# Sequence edits to a minibinder against RimP

The target is ribosome maturation factor RimP from *Candidatus* Phosphoribacter hodrii.

Target sequence: MQASLVRSIVEAPLAAVDLVVEDVTVTAAGRRSVVRIAVDRSLAGLANTDTTSFVAPLSLDEVADATRVVDAALDSDTRVGNAPYVLEVSSPGVDRPLTQPRHLRRNVGRLVRLRLLDGAERSGRIASVSDLVIVLTPDPAADPAATATGPVEIPVDQVRDGRVIIEFGRIDEVDLDDTDAEIDETDETDETDDTGELDETDETDDELDEPSSEEG

Starting binder sequence: DDDDDDSSLLIRFYFYLYGPDNGDYYNAAVIAFKPGEDDEEDEEEEEELLEIFKKRYEEEYEKLLSQ

A model of the two together, with the target as the first chain:
Amino acid sequence: MQASLVRSIVEAPLAAVDLVVEDVTVTAAGRRSVVRIAVDRSLAGLANTDTTSFVAPLSLDEVADATRVVDAALDSDTRVGNAPYVLEVSSPGVDRPLTQPRHLRRNVGRLVRLRLLDGAERSGRIASVSDLVIVLTPDPAADPAATATGPVEIPVDQVRDGRVIIEFGRIDEVDLDDTDAEIDETDETDETDDTGELDETDETDDELDEPSSEEG
Amino acid sequence: DDDDDDSSLLIRFYFYLYGPDNGDYYNAAVIAFKPGEDDEEDEEEEEELLEIFKKRYEEEYEKLLSQ
């Protein structure tokens, strides 16, 4: 199972639920493939002039729903086969660099640190993101490193990357192994058609190499 | 419809980090196992994989807090 094949299978089903694929990797772990898919909220419904509205991050329920969409799509494609696999579906982590304006736009309202091309750093709360300009406002109560006294406009083309500053983070994890399965409501409606042999012409996927590494 | 969960996806592990706003998540992750057609789940192998995933997410969280 190859990352490019997985991406081609899941992009459209995820788009149908307003999600975009940010990254796909596939590695082997024994007899299983480990399929990692990073997903995020689509910005397609957001007007280009809307530089300020809050874009809600994906909730855990939304990522679980995306996982079921991915599974249904993979299960219905005969090129995937019937071997066991592991899905790891996630929203992009806060440690992931914000390298594109869309990454910053999804984070309006959050505290960030930006690295500029000239080596300077700027931190502040994102007030707005357009194609040309990012506006940061200082929040010294939440960010003691803040040095600005008012809003700062930063040209988008001067930003090397950014990252979210965690203001009040907490890790919660749930290990469902201790609870006899089914806590997550495994696709209760089962809208997946189980006749996944719709297309027997699987002629080009054998020559694709696996991703060269887990980190691209 | 006879999809009786023989090949159903089993979600084993959630990971998420709360934000300051009403329980919004900065990062959410789901790890789920899909058994093969002719092979049942291998609990030892799955537990080993789960421990690897848990350790990785704990290490990522520690890095974030050290910022």

All structures and effects on binding described here are computed, so they are plausible estimates rather than measurements.

## 1. Tyr57 to Leu

Tyr57, in the binder's second helix, hydrogen-bonds to target Glu88. With leucine in its place, predicted binding is essentially unchanged, and the starting design remains the parent sequence. Leu57 scarcely reaches Glu88, which suggests that this hydrogen bond is dispensable.

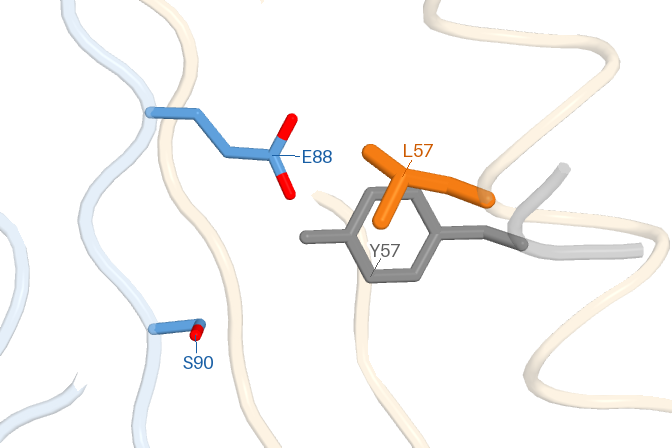
Tyr57 to Leu near target Glu88 and Ser90, with the old side chain gray, the new one orange and target residues blue. In every panel, a dashed line is a polar contact in that particular model; the discussion ignores those that don't recur across predictions.

## 2. Glu46 to Gly

Glu46, in the same helix, lies against target Arg32 and forms a salt bridge with it. Glycine is expected to reduce affinity sharply and is discarded. Contact with Arg32 nearly vanishes at this position, the binder shifts, and its Tyr26 leaves target Val94 and Arg110. Both the lost bridge and glycine's tendency to loosen helices may contribute.

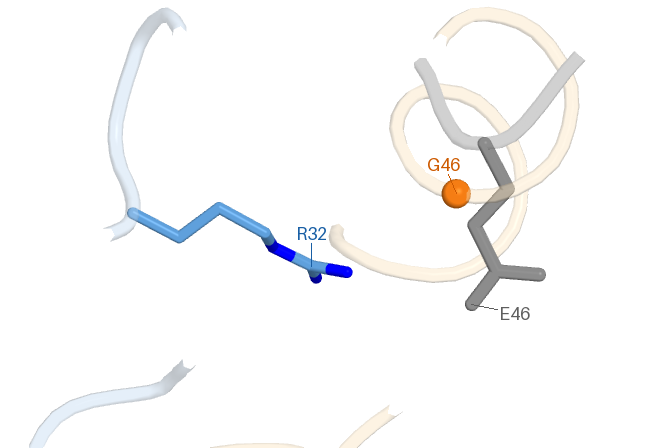
Glu46 to Gly beside target Arg32.

## 3. Asp24 to Gln

Asp24, in the binder's second strand, only grazes target Phe54 and Pro57. Glutamine leaves predicted binding about the same and is not kept. It rests more fully against both residues, but this extra contact apparently adds little.

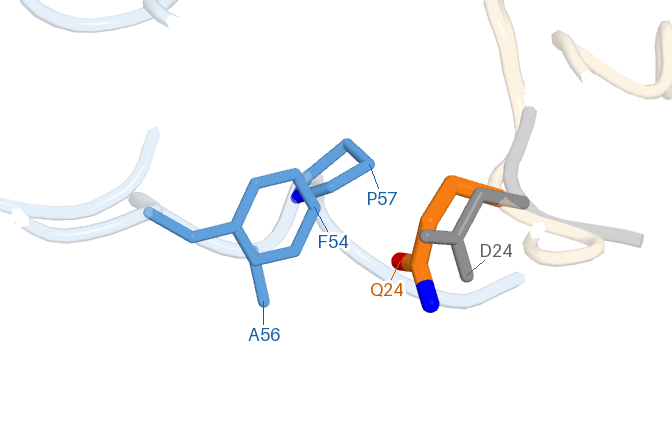
Asp24 to Gln near target Phe54 and Pro57.

## 4. Asp21 to Asn

Asp21 sits in a binder loop without lasting target contact. Its neutral counterpart, asparagine, is predicted to improve binding and enters the parent sequence. Asn21 also stays clear of the target, but binder Asp24 gains a salt bridge to target Arg110, and binder Tyr26 hydrogen-bonds to the backbone of target Glu167. The benefit seems indirect, perhaps through a changed loop shape or less repulsion between two acidic proteins.

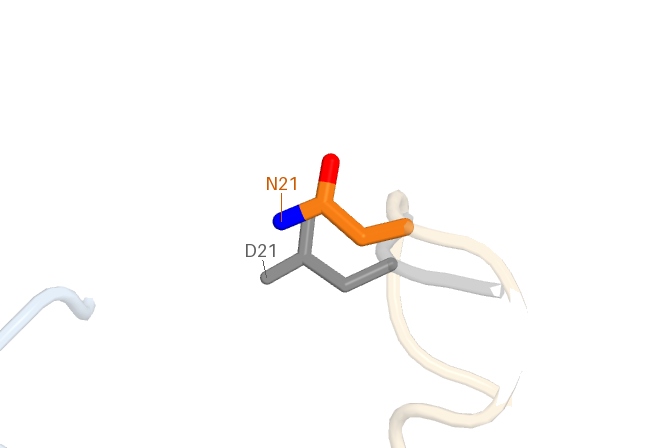
Asp21 to Asn, with no target residue near enough to draw.

## 5. Tyr26 to Trp, Glu60 to Asp and Leu64 to Asp

Tyr26, in the second strand, touches target Val94, Arg110, Val164 and Ile166 and bonds to the Glu167 backbone. In the second helix, Glu60 lies near target Asp95, while Leu64 covers target Val94 and Ile166. Predicted binding is much weaker after these edits, and none is retained.

The binder moves, with Trp26 keeping only Val94 and Ile166 and Asp60 finding no regular partner. Asp64 trades hydrophobic contact for a negative charge near Asp95. Poorer coverage of the target's nonpolar patch is a likely cause, although the three effects cannot be separated.

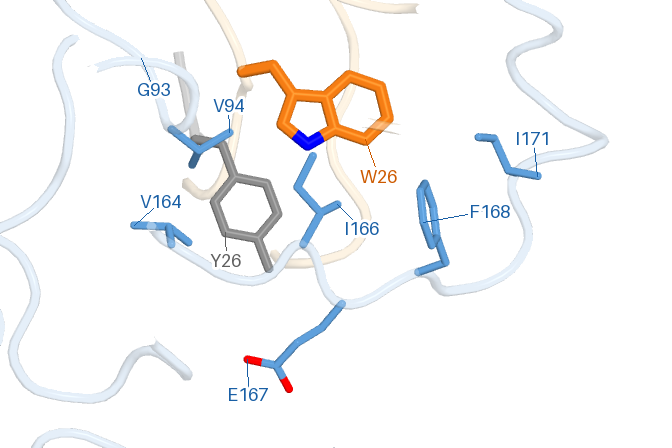
Tyr26 to Trp among target Val94, Val164, Ile166 and Glu167.

## 6. Arg12 to Met, Ala29 to Leu and Val30 to Tyr

Arg12, in the binder's first strand, touches target Asp177. In the second strand, Ala29 meets target Ser90, while Val30 pairs with the backbone of target Val89 and nestles against Val63, Ala64 and Thr67. Together the edits are predicted to impair binding severely, so the parent sequence stands. The binder can no longer be placed reliably, leaving its new contacts unknown. Tyrosine may be too bulky to fit against the target helix, but this step does not isolate it.

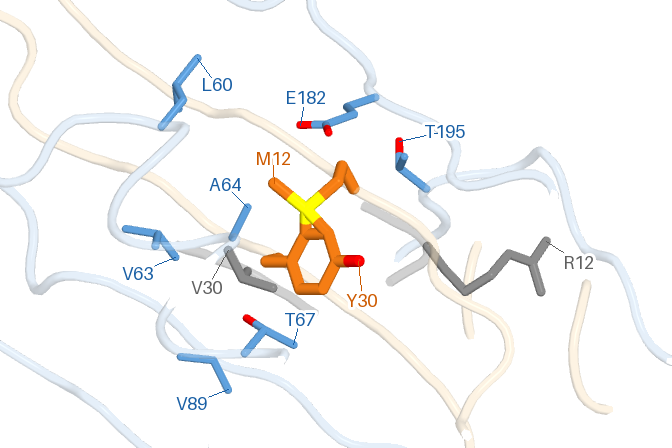
Val30 to Tyr and Arg12 to Met, with target residues including Val63, Ala64, Thr67 and Val89.

## 7. Glu58 to Ala

Glu58, in the second helix, lies near the similarly charged target Glu173. Alanine makes no appreciable difference to predicted binding and is not adopted. It removes the charge pairing and just brushes target Leu176, so the original repulsion was probably mild.

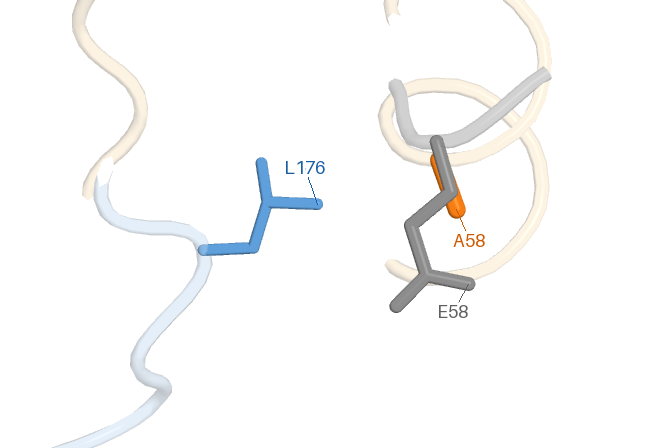
Glu58 to Ala near target Leu176, with the old binder overlaid on the new pose.

## 8. Ala28 to Pro

Ala28, in the second strand, touches target Leu60 and Val63 and hydrogen-bonds through its backbone to Ser91. Predicted binding is reduced with proline, and alanine stays. Pro28 adds contact with target Ser59 but preserves only part of the bonding to Ser91. The binder shifts, and its Asp24 loses the bridge to target Arg110. Proline's rigid ring and missing amide hydrogen probably suit this paired strand poorly.

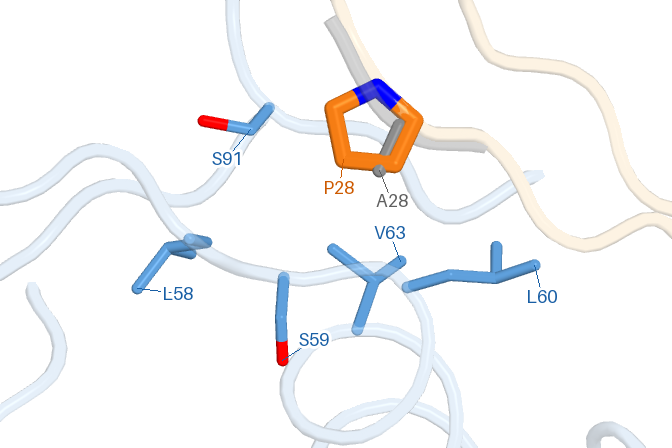
Ala28 to Pro near target Leu60, Val63 and Ser91, with the old binder overlaid on the new pose.

## 9. Ser7 to Glu, Pro20 to Glu and Asn27 to Tyr

Ser7, in the first helix, has no regular target partner, and loop residue Pro20 only skims target Glu167. Asn27, in the second strand, hydrogen-bonds to the backbone of target Ser91. The combination is expected to enhance affinity, and all three edits are carried forward.

Glu20 forms a salt bridge with target Arg170 and a backbone hydrogen bond with Phe168, while Tyr27 lies along target Ser90, Ser91, Pro92 and Gly93. Either gain could outweigh the placement of Glu7 near acidic target Asp75, but no single edit can be credited.

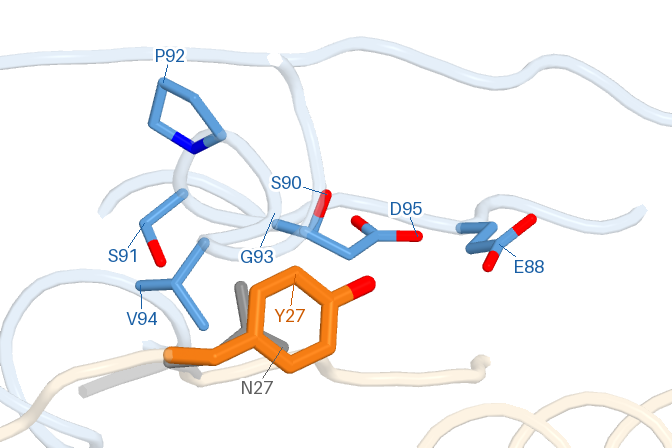
Asn27 to Tyr along target Ser90, Ser91, Pro92 and Gly93.

## 10. Asp42 to Glu

Asp42, in the second helix, makes marginal contact with target Arg31 and Arg32. Predicted binding holds level with glutamate, which is not kept. The longer side chain bridges to Arg32, but binder Glu37 loses its hold on target Asn82, possibly cancelling the gain.

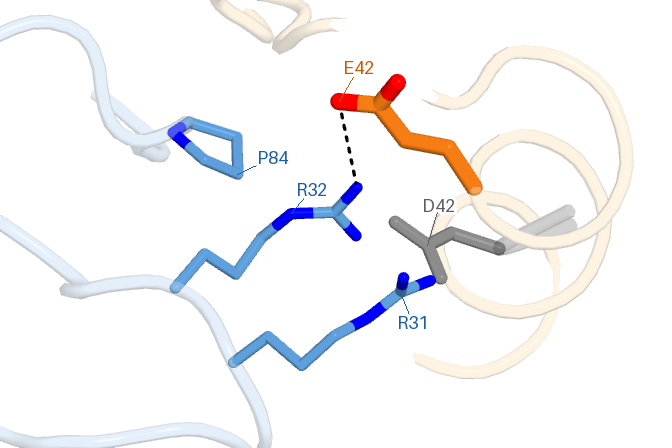
Asp42 to Glu near target Arg31 and Arg32.

## 11. Ala29 to Leu

Binder Ala29, which touches target Ser90, is now edited alone. Expected affinity is about the same, and the parent sequence keeps alanine. Leucine reaches target Glu88 as well as Ser90, while binder Ile31 and Phe53 lose contact with Glu88, suggesting an even exchange. This tolerance points to Val30 to Tyr or Arg12 to Met as the difficulty in step 6, although the parent sequence has since changed.

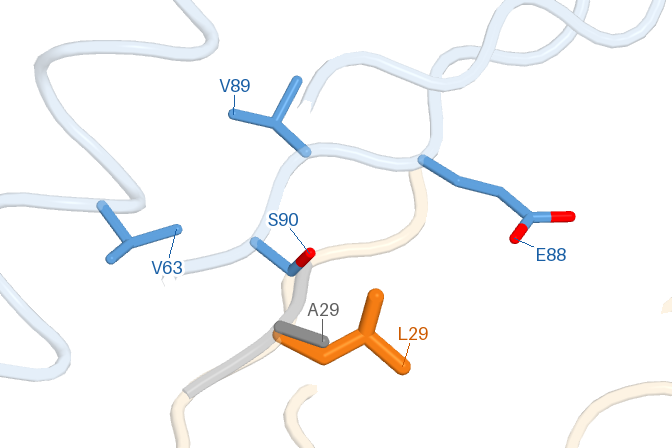
Binder Ala29 to Leu beside target Glu88 and Ser90.

## 12. Asp39 to Ser

Asp39, in a binder loop, forms a salt bridge with target Arg32. The edit is predicted to have little effect on binding and is dropped. Ser39 makes no persistent contact, so the bridge appears expendable, perhaps because binder Glu46 is still available to Arg32.

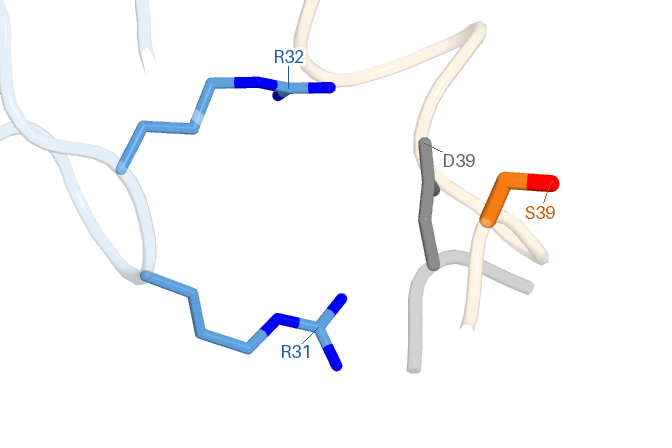
Asp39 to Ser near target Arg31 and Arg32.

## 13. Glu60 to Tyr

Glu60, in the second helix, holds its negative charge near target Asp95. Predicted binding is stronger with tyrosine, which joins the parent sequence. Tyr60 hydrogen-bonds to the backbone of target Val94. The binder repositions, gaining a hydrogen bond from its Tyr27 to target Ser90 and shedding some first-strand contacts. The new bond and relief of repulsion plausibly act together, whereas the aspartate of step 5 kept the charge and made no such bond.

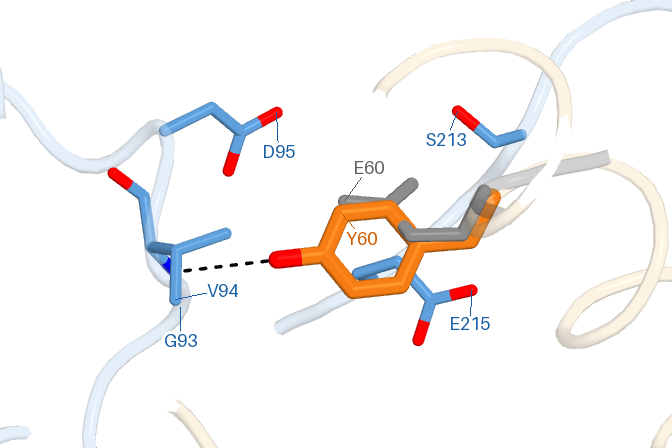
Glu60 to Tyr near target Val94 and Asp95, with the old binder overlaid on the new pose.

## 14. Gly19 to Asn

Gly19, in the first strand, lightly touches target Arg170 and Ile171. Asparagine leaves expected affinity much as it was and is not retained. It hydrogen-bonds to the backbone of target Glu167, and a shift restores backbone pairing with target Val174 and Leu176. These added contacts do not explain the neutral result.

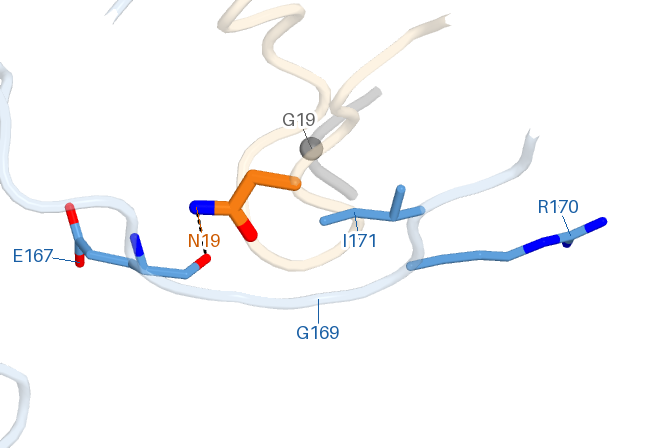
Gly19 to Asn near target Glu167, Arg170 and Ile171.

## 15. Asp3 to Tyr, Ala32 to Ile and Phe33 to Val

Asp3, in the first helix, has no stable target contact. In the second strand, Ala32 pairs with the backbone of target Leu87, and Phe33 rests on target Val86. Predicted binding is greatly reduced, and the edits are discarded.

Tyr3 remains unengaged, Ile32 keeps the pairing while meeting target Thr67 and Asp71, and Val33 touches target Arg32 and Val86. The binder shifts, and its Tyr26 loses target Arg110 and Val164. Crowding at position 32 or loss of the ring at 33 could be responsible, though neither is tested alone.

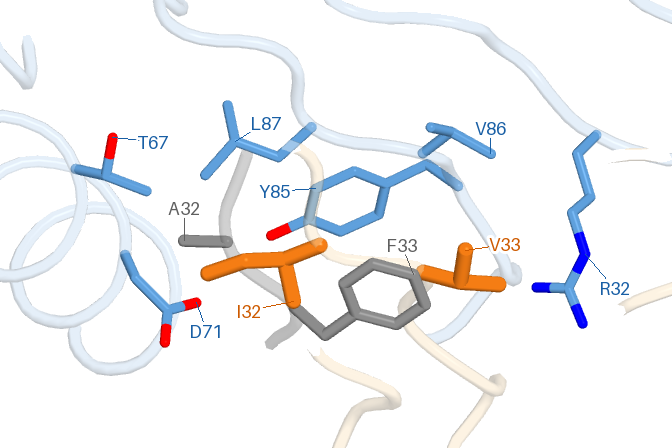
Ala32 to Ile and Phe33 to Val near target Thr67, Asp71, Val86 and Leu87.

## The resulting design and what the predictions favor

The best design comes from step 13 and is predicted to bind far more strongly than the start. It carries Ser7 to Glu, Pro20 to Glu, Asp21 to Asn, Asn27 to Tyr and Glu60 to Tyr.

Final binder sequence: DDDDDDESLLIRFYFYLYGENNGDYYYAAVIAFKPGEDDEEDEEEEEELLEIFKKRYEEYYEKLLSQ

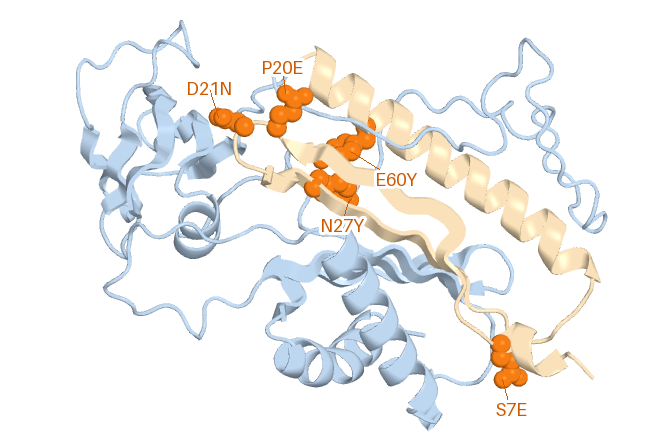
The final complex, with the target pale blue, the binder pale orange and side chains that differ from the start as orange spheres.

The confidently modelled interface centres on the binder's second strand, which pairs with target Tyr85, Leu87, Val89 and Ser91. The predictions favor compact binder residues facing the target helix (Ala28, Val30 and Ala32), Phe33 over target Val86, and aromatic Tyr26 with hydrophobic Leu64 over target Val94 and Ile166. Tyrosine at binder position 27 also appears suitable. Except for Ala28, these preferences are inferred from combined edits.

Single edits favor acidic Glu46 opposite target Arg32, neutral Asn21 in the binder loop, and an uncharged, hydrogen-bonding Tyr60 near target Val94. The predictions disfavor proline at binder position 28 and glycine at 46 and, less certainly, bulk at 30 or 32 and an acid at 64. Extra contacts at positions 19, 24, 29 and 42 bring no clear gain in predicted binding.